Interviewer: The target is a DUF3846 domain-containing protein: MATLIKTDGSKLEIQPQNGLDFQLDELQKFVDGYIDIINLHNGDILVINDNGKDFYPVNHRATEIAHTNNAIFLFDYIAGDVVLCEDKEVQ

The starting design is an antibody Fv, numbered sequentially along each chain: VH: EVQLVESGAEVKKPGSSVKVSCKASGYKFNIYSMHWVRQAPGQGLEWMGGINIIFEYAYYAQKFQGRVTITADESTSTAYMELSSLRSEDTAVYYCARLPPSRTDDESVWGQGTTVTVSS VL: QSALTQPASVSGSLGQSVTISCTGTSSDSGFFDYLSWYQQHPGKAPNLMIYENDTESGVSNRFSGSKSGNTASLTISGLQAEDEADYYCSSLGVFNSYVFGGGTKLTVL

How does it sit on the target?

Designer: It has no reliable placement, but serves as our first reference. All structures and binding effects here are computed, not measured, and may be mistaken.

Interviewer: What happens with heavy-chain Phe55 to Lys and Tyr57 to Asp?

Designer: Neither CDR-H2 ring has a contact we can assign. Exchanging them for charges is predicted to impair binding, so the reference stays. The variant's placement is also uncertain, leaving no structural explanation.

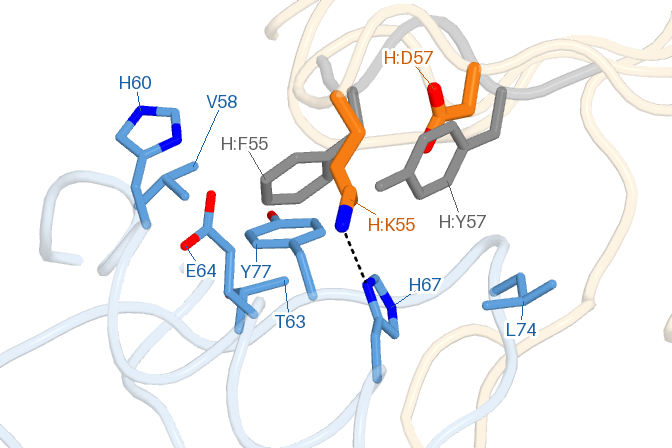
Heavy-chain Phe55 to Lys and Tyr57 to Asp, old side chains gray and new orange, with target Val58, His60, Thr63, Glu64, His67, Leu74 and Tyr77 in blue. These views use one predicted model apiece and draw its polar contacts as dashes; the description keeps to bonds found in a majority of the models.

Interviewer: And heavy-chain Ser102 to Asp with Asp105 to Lys, in CDR-H3?

Designer: Their original partners are unknown too. Predicted binding is about the same, the antibody still finds no definite position, and the pair is dropped.

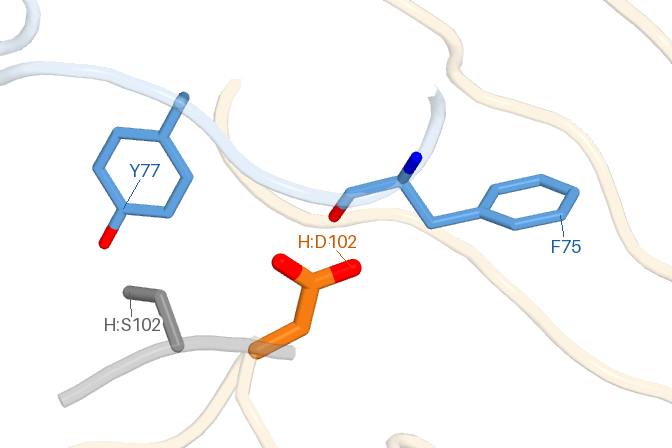
Heavy-chain Ser102 to Asp near target Phe75 and Tyr77, with the reference laid onto the variant's pose.

Interviewer: What about heavy-chain Ile31 to Lys and Asn52 to Leu?

Designer: These sit in CDR-H1 and CDR-H2, with no assignable contacts beforehand. The pair is predicted to improve binding and becomes the reference. A defined pose emerges: heavy-chain Lys31 lies against target Lys53 and forms a salt bridge with target Asp54, while heavy-chain Leu52 meets target Phe75 and Asp76. Charge pairing and hydrophobic contact may both help, but their contributions cannot be separated.

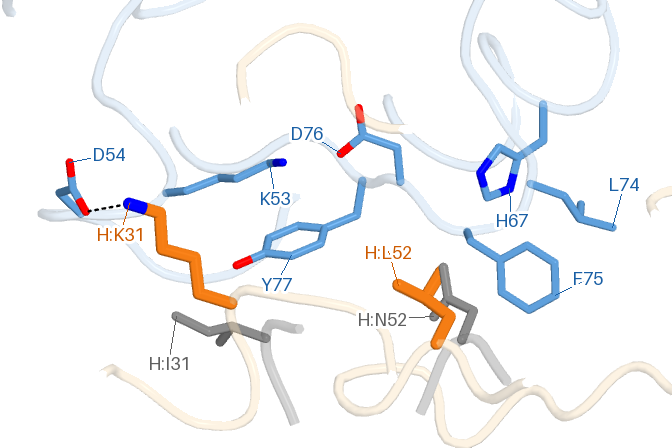
Heavy-chain Ile31 to Lys and Asn52 to Leu, with target residues including Lys53, Asp54, Phe75 and Asp76.

Interviewer: How does heavy-chain Ser102 to Ala fare?

Designer: The serine hydrogen-bonds to target Lys53. Removing its hydroxyl is computed to be unfavorable, so serine stays. Alanine makes no lasting contact, and neighboring heavy-chain Arg103 loses its backbone hydrogen bond to target Asp76. The hydroxyl probably helps position the loop.

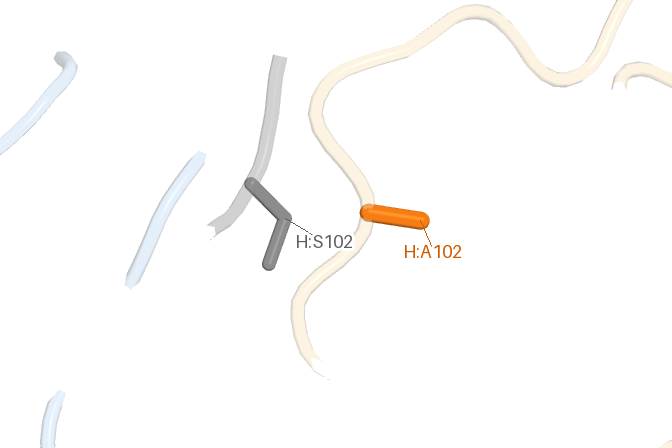
Heavy-chain Ser102 to Ala, with the reference laid onto the variant's pose and no target residue close enough to draw.

Interviewer: What comes of heavy-chain Pro101 to Ser with light-chain Phe32 to Glu?

Designer: The CDR-H3 proline rests on target Phe73, while the CDR-L1 phenylalanine has no consistent partner. This variant is predicted to improve binding greatly and becomes the reference. Heavy-chain Ser101 now meets target Phe75, and light-chain Glu32 only grazes target Phe73.

Other contacts rearrange. Heavy-chain Lys31 gains a backbone hydrogen bond to target Tyr77, and heavy-chain Ser102 and Arg103 settle against target Asp76 and Phe73, respectively. That arginine gives up its bonds to target Asp36 and Asp76, and heavy-chain Leu52 also leaves the latter. Removing proline's constraint may let the loop fit better, although neither replacement is tested alone.

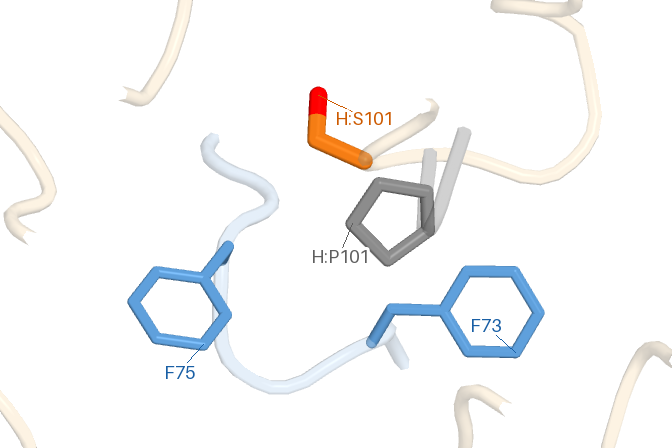
Heavy-chain Pro101 to Ser, with target Phe73 and Phe75.

Interviewer: And heavy-chain Lys31 to Glu with Ser33 to Asn?

Designer: The lysine engages target Lys53, Asp54 and Tyr77, and the serine touches target Phe75. The pair is computed to be strongly unfavorable and is discarded. No dependable pose remains. Glutamate could repel target Asp54, but the larger asparagine may also interfere.

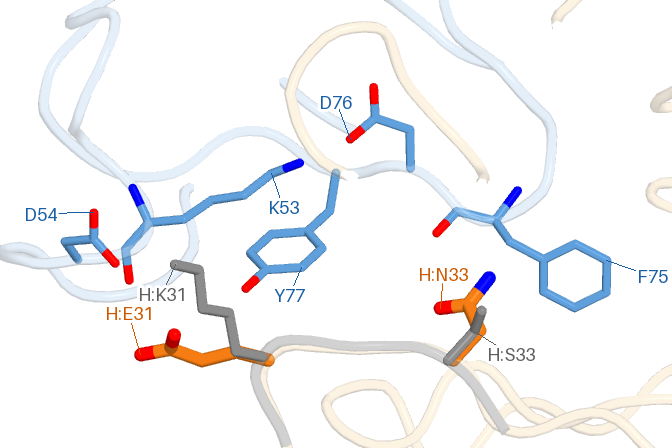
Heavy-chain Lys31 to Glu and Ser33 to Asn laid onto the reference pose, with target Lys53, Asp54, Phe75, Asp76 and Tyr77.

Interviewer: What about heavy-chain Lys31 to Val with Ser102 to Met?

Designer: The lysine supplies the salt bridge to target Asp54, and the serine lies against target Asp76. Together these replacements are predicted to impair binding severely, so the reference holds. Valine keeps only the backbone hydrogen bond to target Tyr77, while methionine reaches target Lys53 and Asp76. Heavy-chain Ser101 leaves target Phe75, and light-chain Gly93 loses its backbone hydrogen bond with target Leu74. Lost charge and added bulk are both plausible causes.

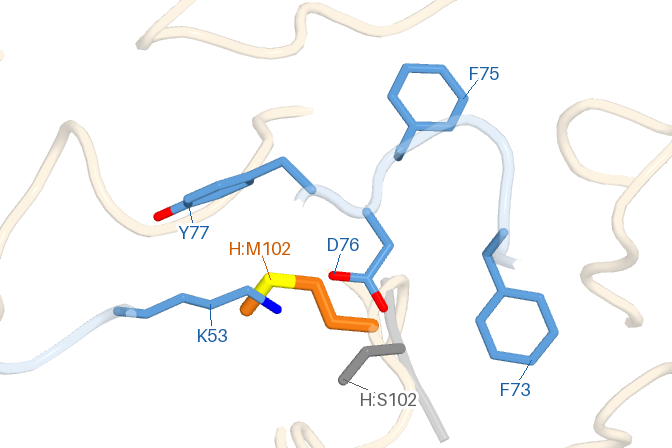
Heavy-chain Ser102 to Met, with target Lys53, Phe73, Phe75, Asp76 and Tyr77.

Interviewer: What does heavy-chain Ser101 to Lys do?

Designer: The serine sits against target Phe75. Lysine is computed to be highly unfavorable and is not kept. It touches target Phe73 and Asp76 but brings its positive charge near target Lys53. The pose shifts, and the contacts that heavy-chain Lys31, Ser102 and Arg103 gained alongside Ser101 disappear. Length, repulsion or both probably unsettle the loop.

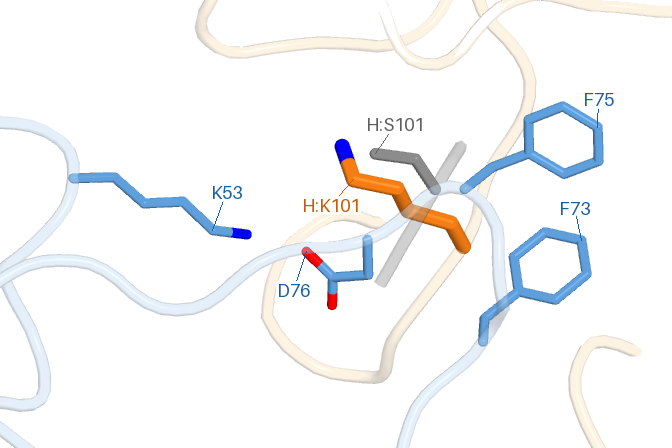
Heavy-chain Ser101 to Lys, with target Lys53, Phe73, Phe75 and Asp76.

Interviewer: And light-chain Glu32 to His?

Designer: The glutamate just brushes target Phe73. Predicted binding is essentially unchanged, so glutamate remains. Histidine makes the same marginal contact, which suggests that little depends on a negative charge here.

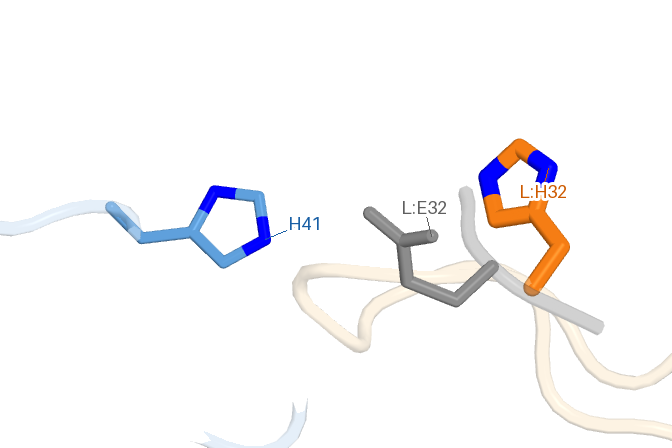
Light-chain Glu32 to His, with target His41.

Interviewer: How about heavy-chain Ser33 to Asn with light-chain Val94 to Gly?

Designer: The serine touches target Phe75, and the CDR-L3 valine nestles against target Asn70, Ile72 and Phe73. The variant is predicted to impair binding greatly and is set aside. Asparagine still meets target Phe75, but glycine has no stable contact, and heavy-chain Ser101, Ser102 and Arg103 lose their packing. Removing valine's hydrophobic surface may be costly, though this asparagine also appears in an earlier strongly unfavorable pair.

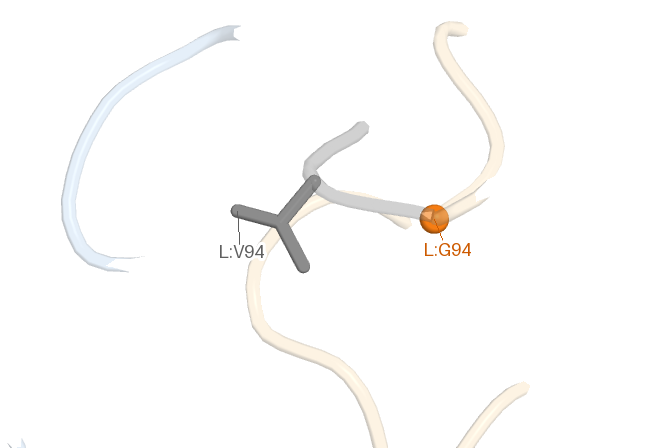
Light-chain Val94 to Gly, with the reference laid onto the variant's pose and no target residue near enough to show.

Interviewer: What follows from light-chain Tyr34 to Asp and Val94 to Ile?

Designer: Both original residues contact target Phe73, with valine also touching target Asn70 and Ile72. The combination is computed to be very unfavorable, and neither is kept. Both new residues still reach target Phe73, but isoleucine misses target Ile72, and the backbone bond between light-chain Gly93 and target Leu74 disappears. A carboxylate is probably a poor substitute for a ring beside phenylalanine, although isoleucine could also displace its loop.

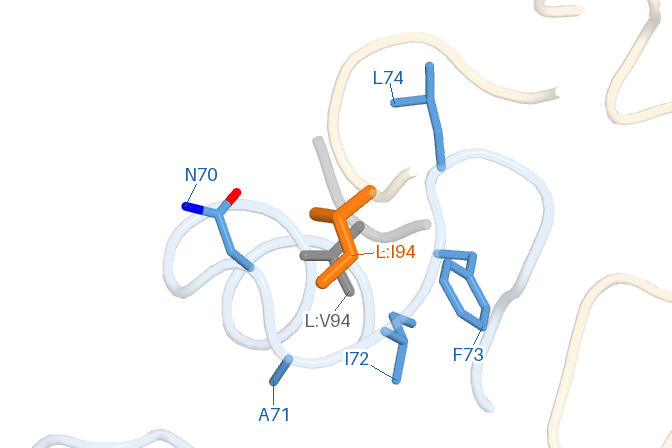
Light-chain Val94 to Ile, with target Asn70, Ala71, Ile72, Phe73 and Leu74.

Interviewer: And heavy-chain Phe55 to Leu?

Designer: The ring lies against target Val58, His60 and Thr63. Leucine is predicted to improve binding and joins the reference. It keeps target Val58 and His60 while losing Thr63. A smaller hydrophobic group may fit more comfortably, but the contacts alone do not explain the gain.

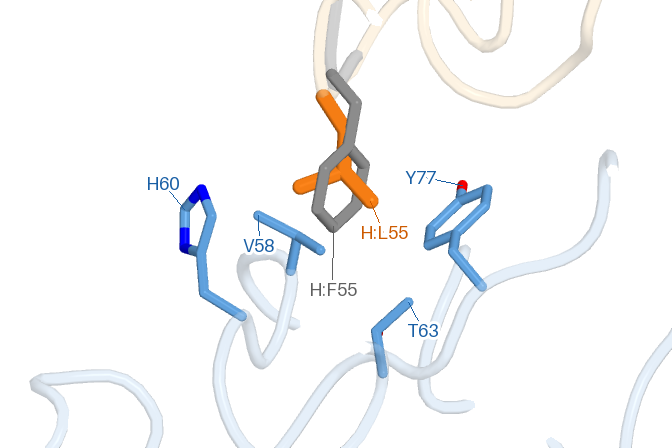
Heavy-chain Phe55 to Leu, with target Val58, His60, Thr63 and Tyr77.

Interviewer: What happens with light-chain Phe95 to Lys?

Designer: This CDR-L3 ring touches target Asn70. The replacement is computed to be roughly neutral and is not adopted. Lysine preserves that contact, although light-chain Phe31 leaves target His41 and Asn70. An aromatic ring seems unnecessary beside this polar partner.

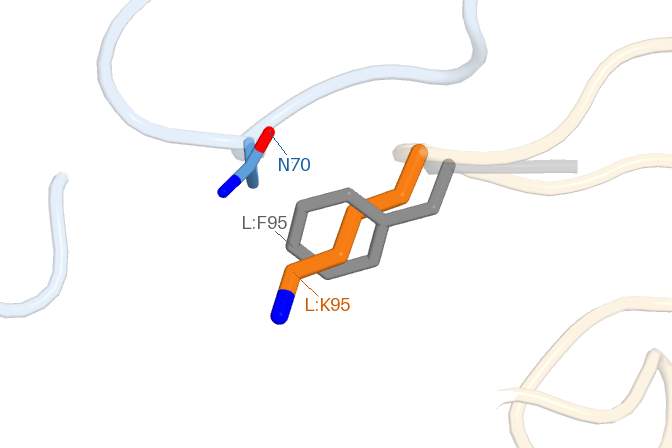
Light-chain Phe95 to Lys, with target Asn70.

Interviewer: What about heavy-chain Gly50 to Phe with light-chain Gly93 to Tyr?

Designer: The heavy-chain glycine scarcely reaches target Phe75, while the light-chain glycine bonds backbone to backbone with target Leu74. The pair is predicted to impair binding, so both glycines stay. The new phenylalanine meets target Leu74 and Phe75, but the tyrosine loses the backbone bond and finds no regular partner. Target Phe75 gains contacts with heavy-chain Ser33 and light-chain Tyr98 while losing heavy-chain Trp47 and Tyr59. The added rings probably disturb an existing fit.

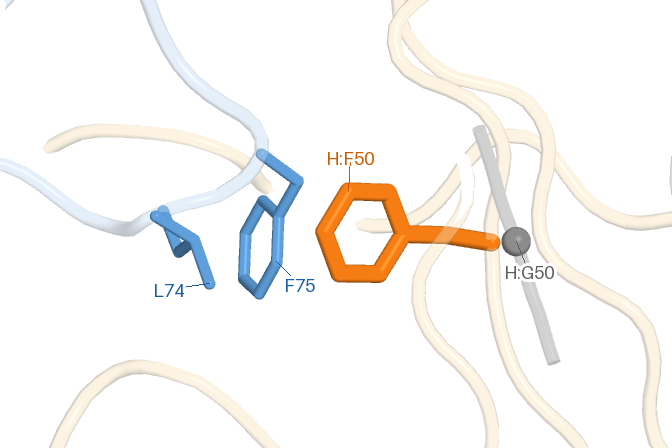
Heavy-chain Gly50 to Phe, with target Leu74 and Phe75.

Interviewer: And heavy-chain Ser33 to Tyr with light-chain Phe95 to Met?

Designer: The originals contact target Phe75 and Asn70, respectively. This variant is computed to be strongly unfavorable and is dropped. Its placement becomes uncertain. Since the light-chain position tolerates lysine, crowding by tyrosine is the likelier cause, though it is not isolated.

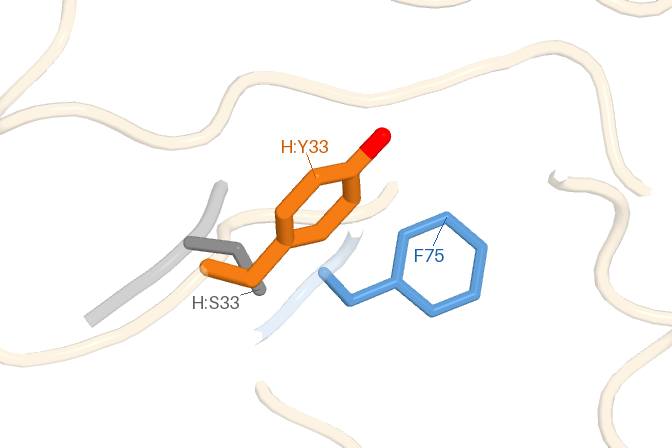
Heavy-chain Ser33 to Tyr, with target Phe75.

Interviewer: How does light-chain Val94 to Met fare?

Designer: Valine covers target Asn70, Ile72 and Phe73. Predicted binding stays about level, so valine remains. Methionine retains those partners and adds target Ala71. A flexible hydrophobic side chain apparently fits, but an extra contact need not bring a benefit.

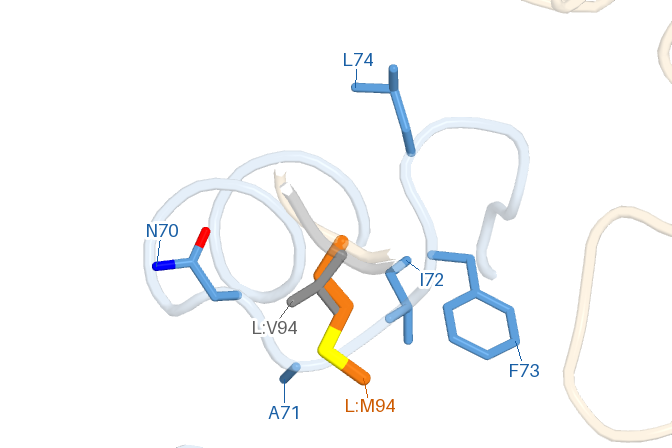
Light-chain Val94 to Met, with target Asn70, Ala71, Ile72, Phe73 and Leu74.

Interviewer: What comes of heavy-chain Lys31 to Arg with Leu52 to Ser?

Designer: The lysine engages target Lys53, Asp54 and Tyr77, and the leucine now rests on target Phe75 and Tyr77. Computed binding hardly changes, and the reference stands. Arginine keeps lysine's contacts, including the salt bridge, despite the nearby like charge of target Lys53. Serine only skims target Phe75. Heavy-chain Asp105 gains a salt bridge with target Lys53, and heavy-chain Leu55 moves from target Val58 and His60 to Tyr77. Gains and losses may cancel.

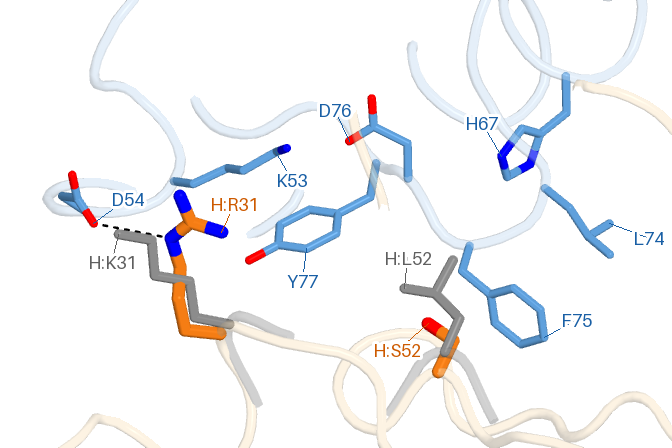
Heavy-chain Lys31 to Arg and Leu52 to Ser, with target residues including Lys53, Asp54, Phe75 and Tyr77.

Interviewer: And heavy-chain His35 to Leu?

Designer: This CDR-H1 histidine lies against target Phe75. Leucine is predicted to impair binding sharply and is rejected. It still touches that ring, and heavy-chain Ser33 and light-chain Asn96 gain contacts nearby. However, heavy-chain Arg103 leaves target Phe73, and light-chain Phe31 leaves target His41 and Asn70. Histidine's flat shape or polarity may help organize the surrounding loops.

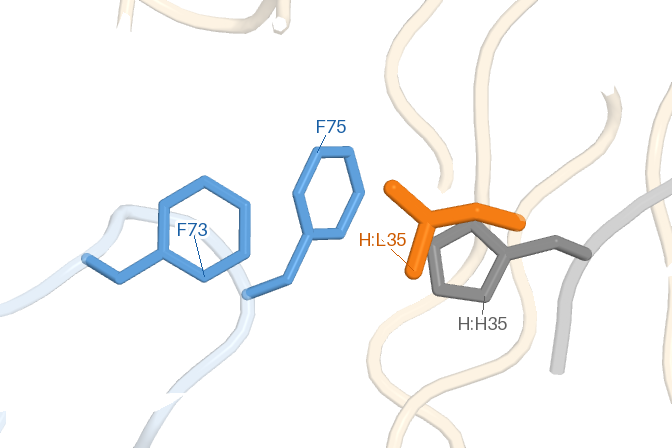
Heavy-chain His35 to Leu, with target Phe73 and Phe75.

Interviewer: Which design comes out best overall?

Designer: It carries heavy-chain Ile31 to Lys, Asn52 to Leu, Phe55 to Leu and Pro101 to Ser, plus light-chain Phe32 to Glu. Together they are predicted to improve binding greatly over the start, with a confidently modelled interface.

Its sequence is: VH: EVQLVESGAEVKKPGSSVKVSCKASGYKFNKYSMHWVRQAPGQGLEWMGGILIILEYAYYAQKFQGRVTITADESTSTAYMELSSLRSEDTAVYYCARLPSSRTDDESVWGQGTTVTVSS VL: QSALTQPASVSGSLGQSVTISCTGTSSDSGFEDYLSWYQQHPGKAPNLMIYENDTESGVSNRFSGSKSGNTASLTISGLQAEDEADYYCSSLGVFNSYVFGGGTKLTVL

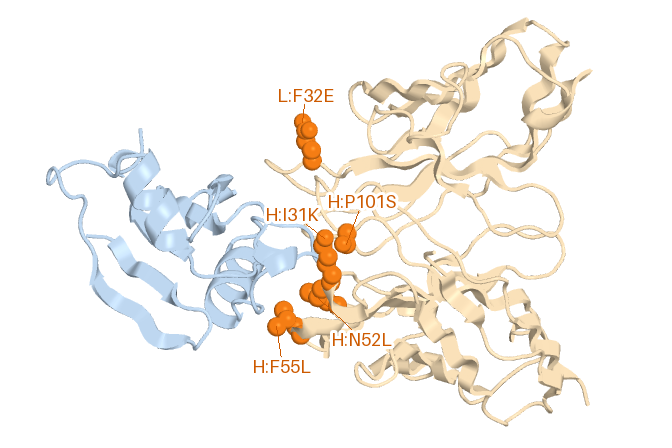
The whole final complex, target pale blue and binder pale orange, with side chains that differ from the start as orange spheres.

Interviewer: So what does this target want from a binder?

Designer: The predictions favor a close fit around the target loop from Asn70 to Tyr77. Target Phe75 is surrounded by heavy-chain Ser33, His35, Trp47, Leu52, Tyr59 and Ser101. Target Phe73 meets heavy-chain Arg103 and light-chain Tyr34, Leu92 and Val94, while light-chain Gly93 bonds to the backbone of target Leu74.

On the heavy chain, they favor lysine or arginine at 31 opposite target Asp54, histidine at 35, leucine at 55, and small polar serines at 101, 102 and probably 33. On the light chain, valine or methionine suits 94, while 32 and 95 accept some variation.

They argue against lysine at heavy-chain 101, alanine at 102 and leucine at 35. With less certainty, because the replacements come in pairs, they also discourage losing the positive charge at heavy-chain 31, enlarging heavy-chain Ser33 or Gly50, enlarging light-chain Gly93, and stripping hydrophobic surface from light-chain Tyr34 or Val94.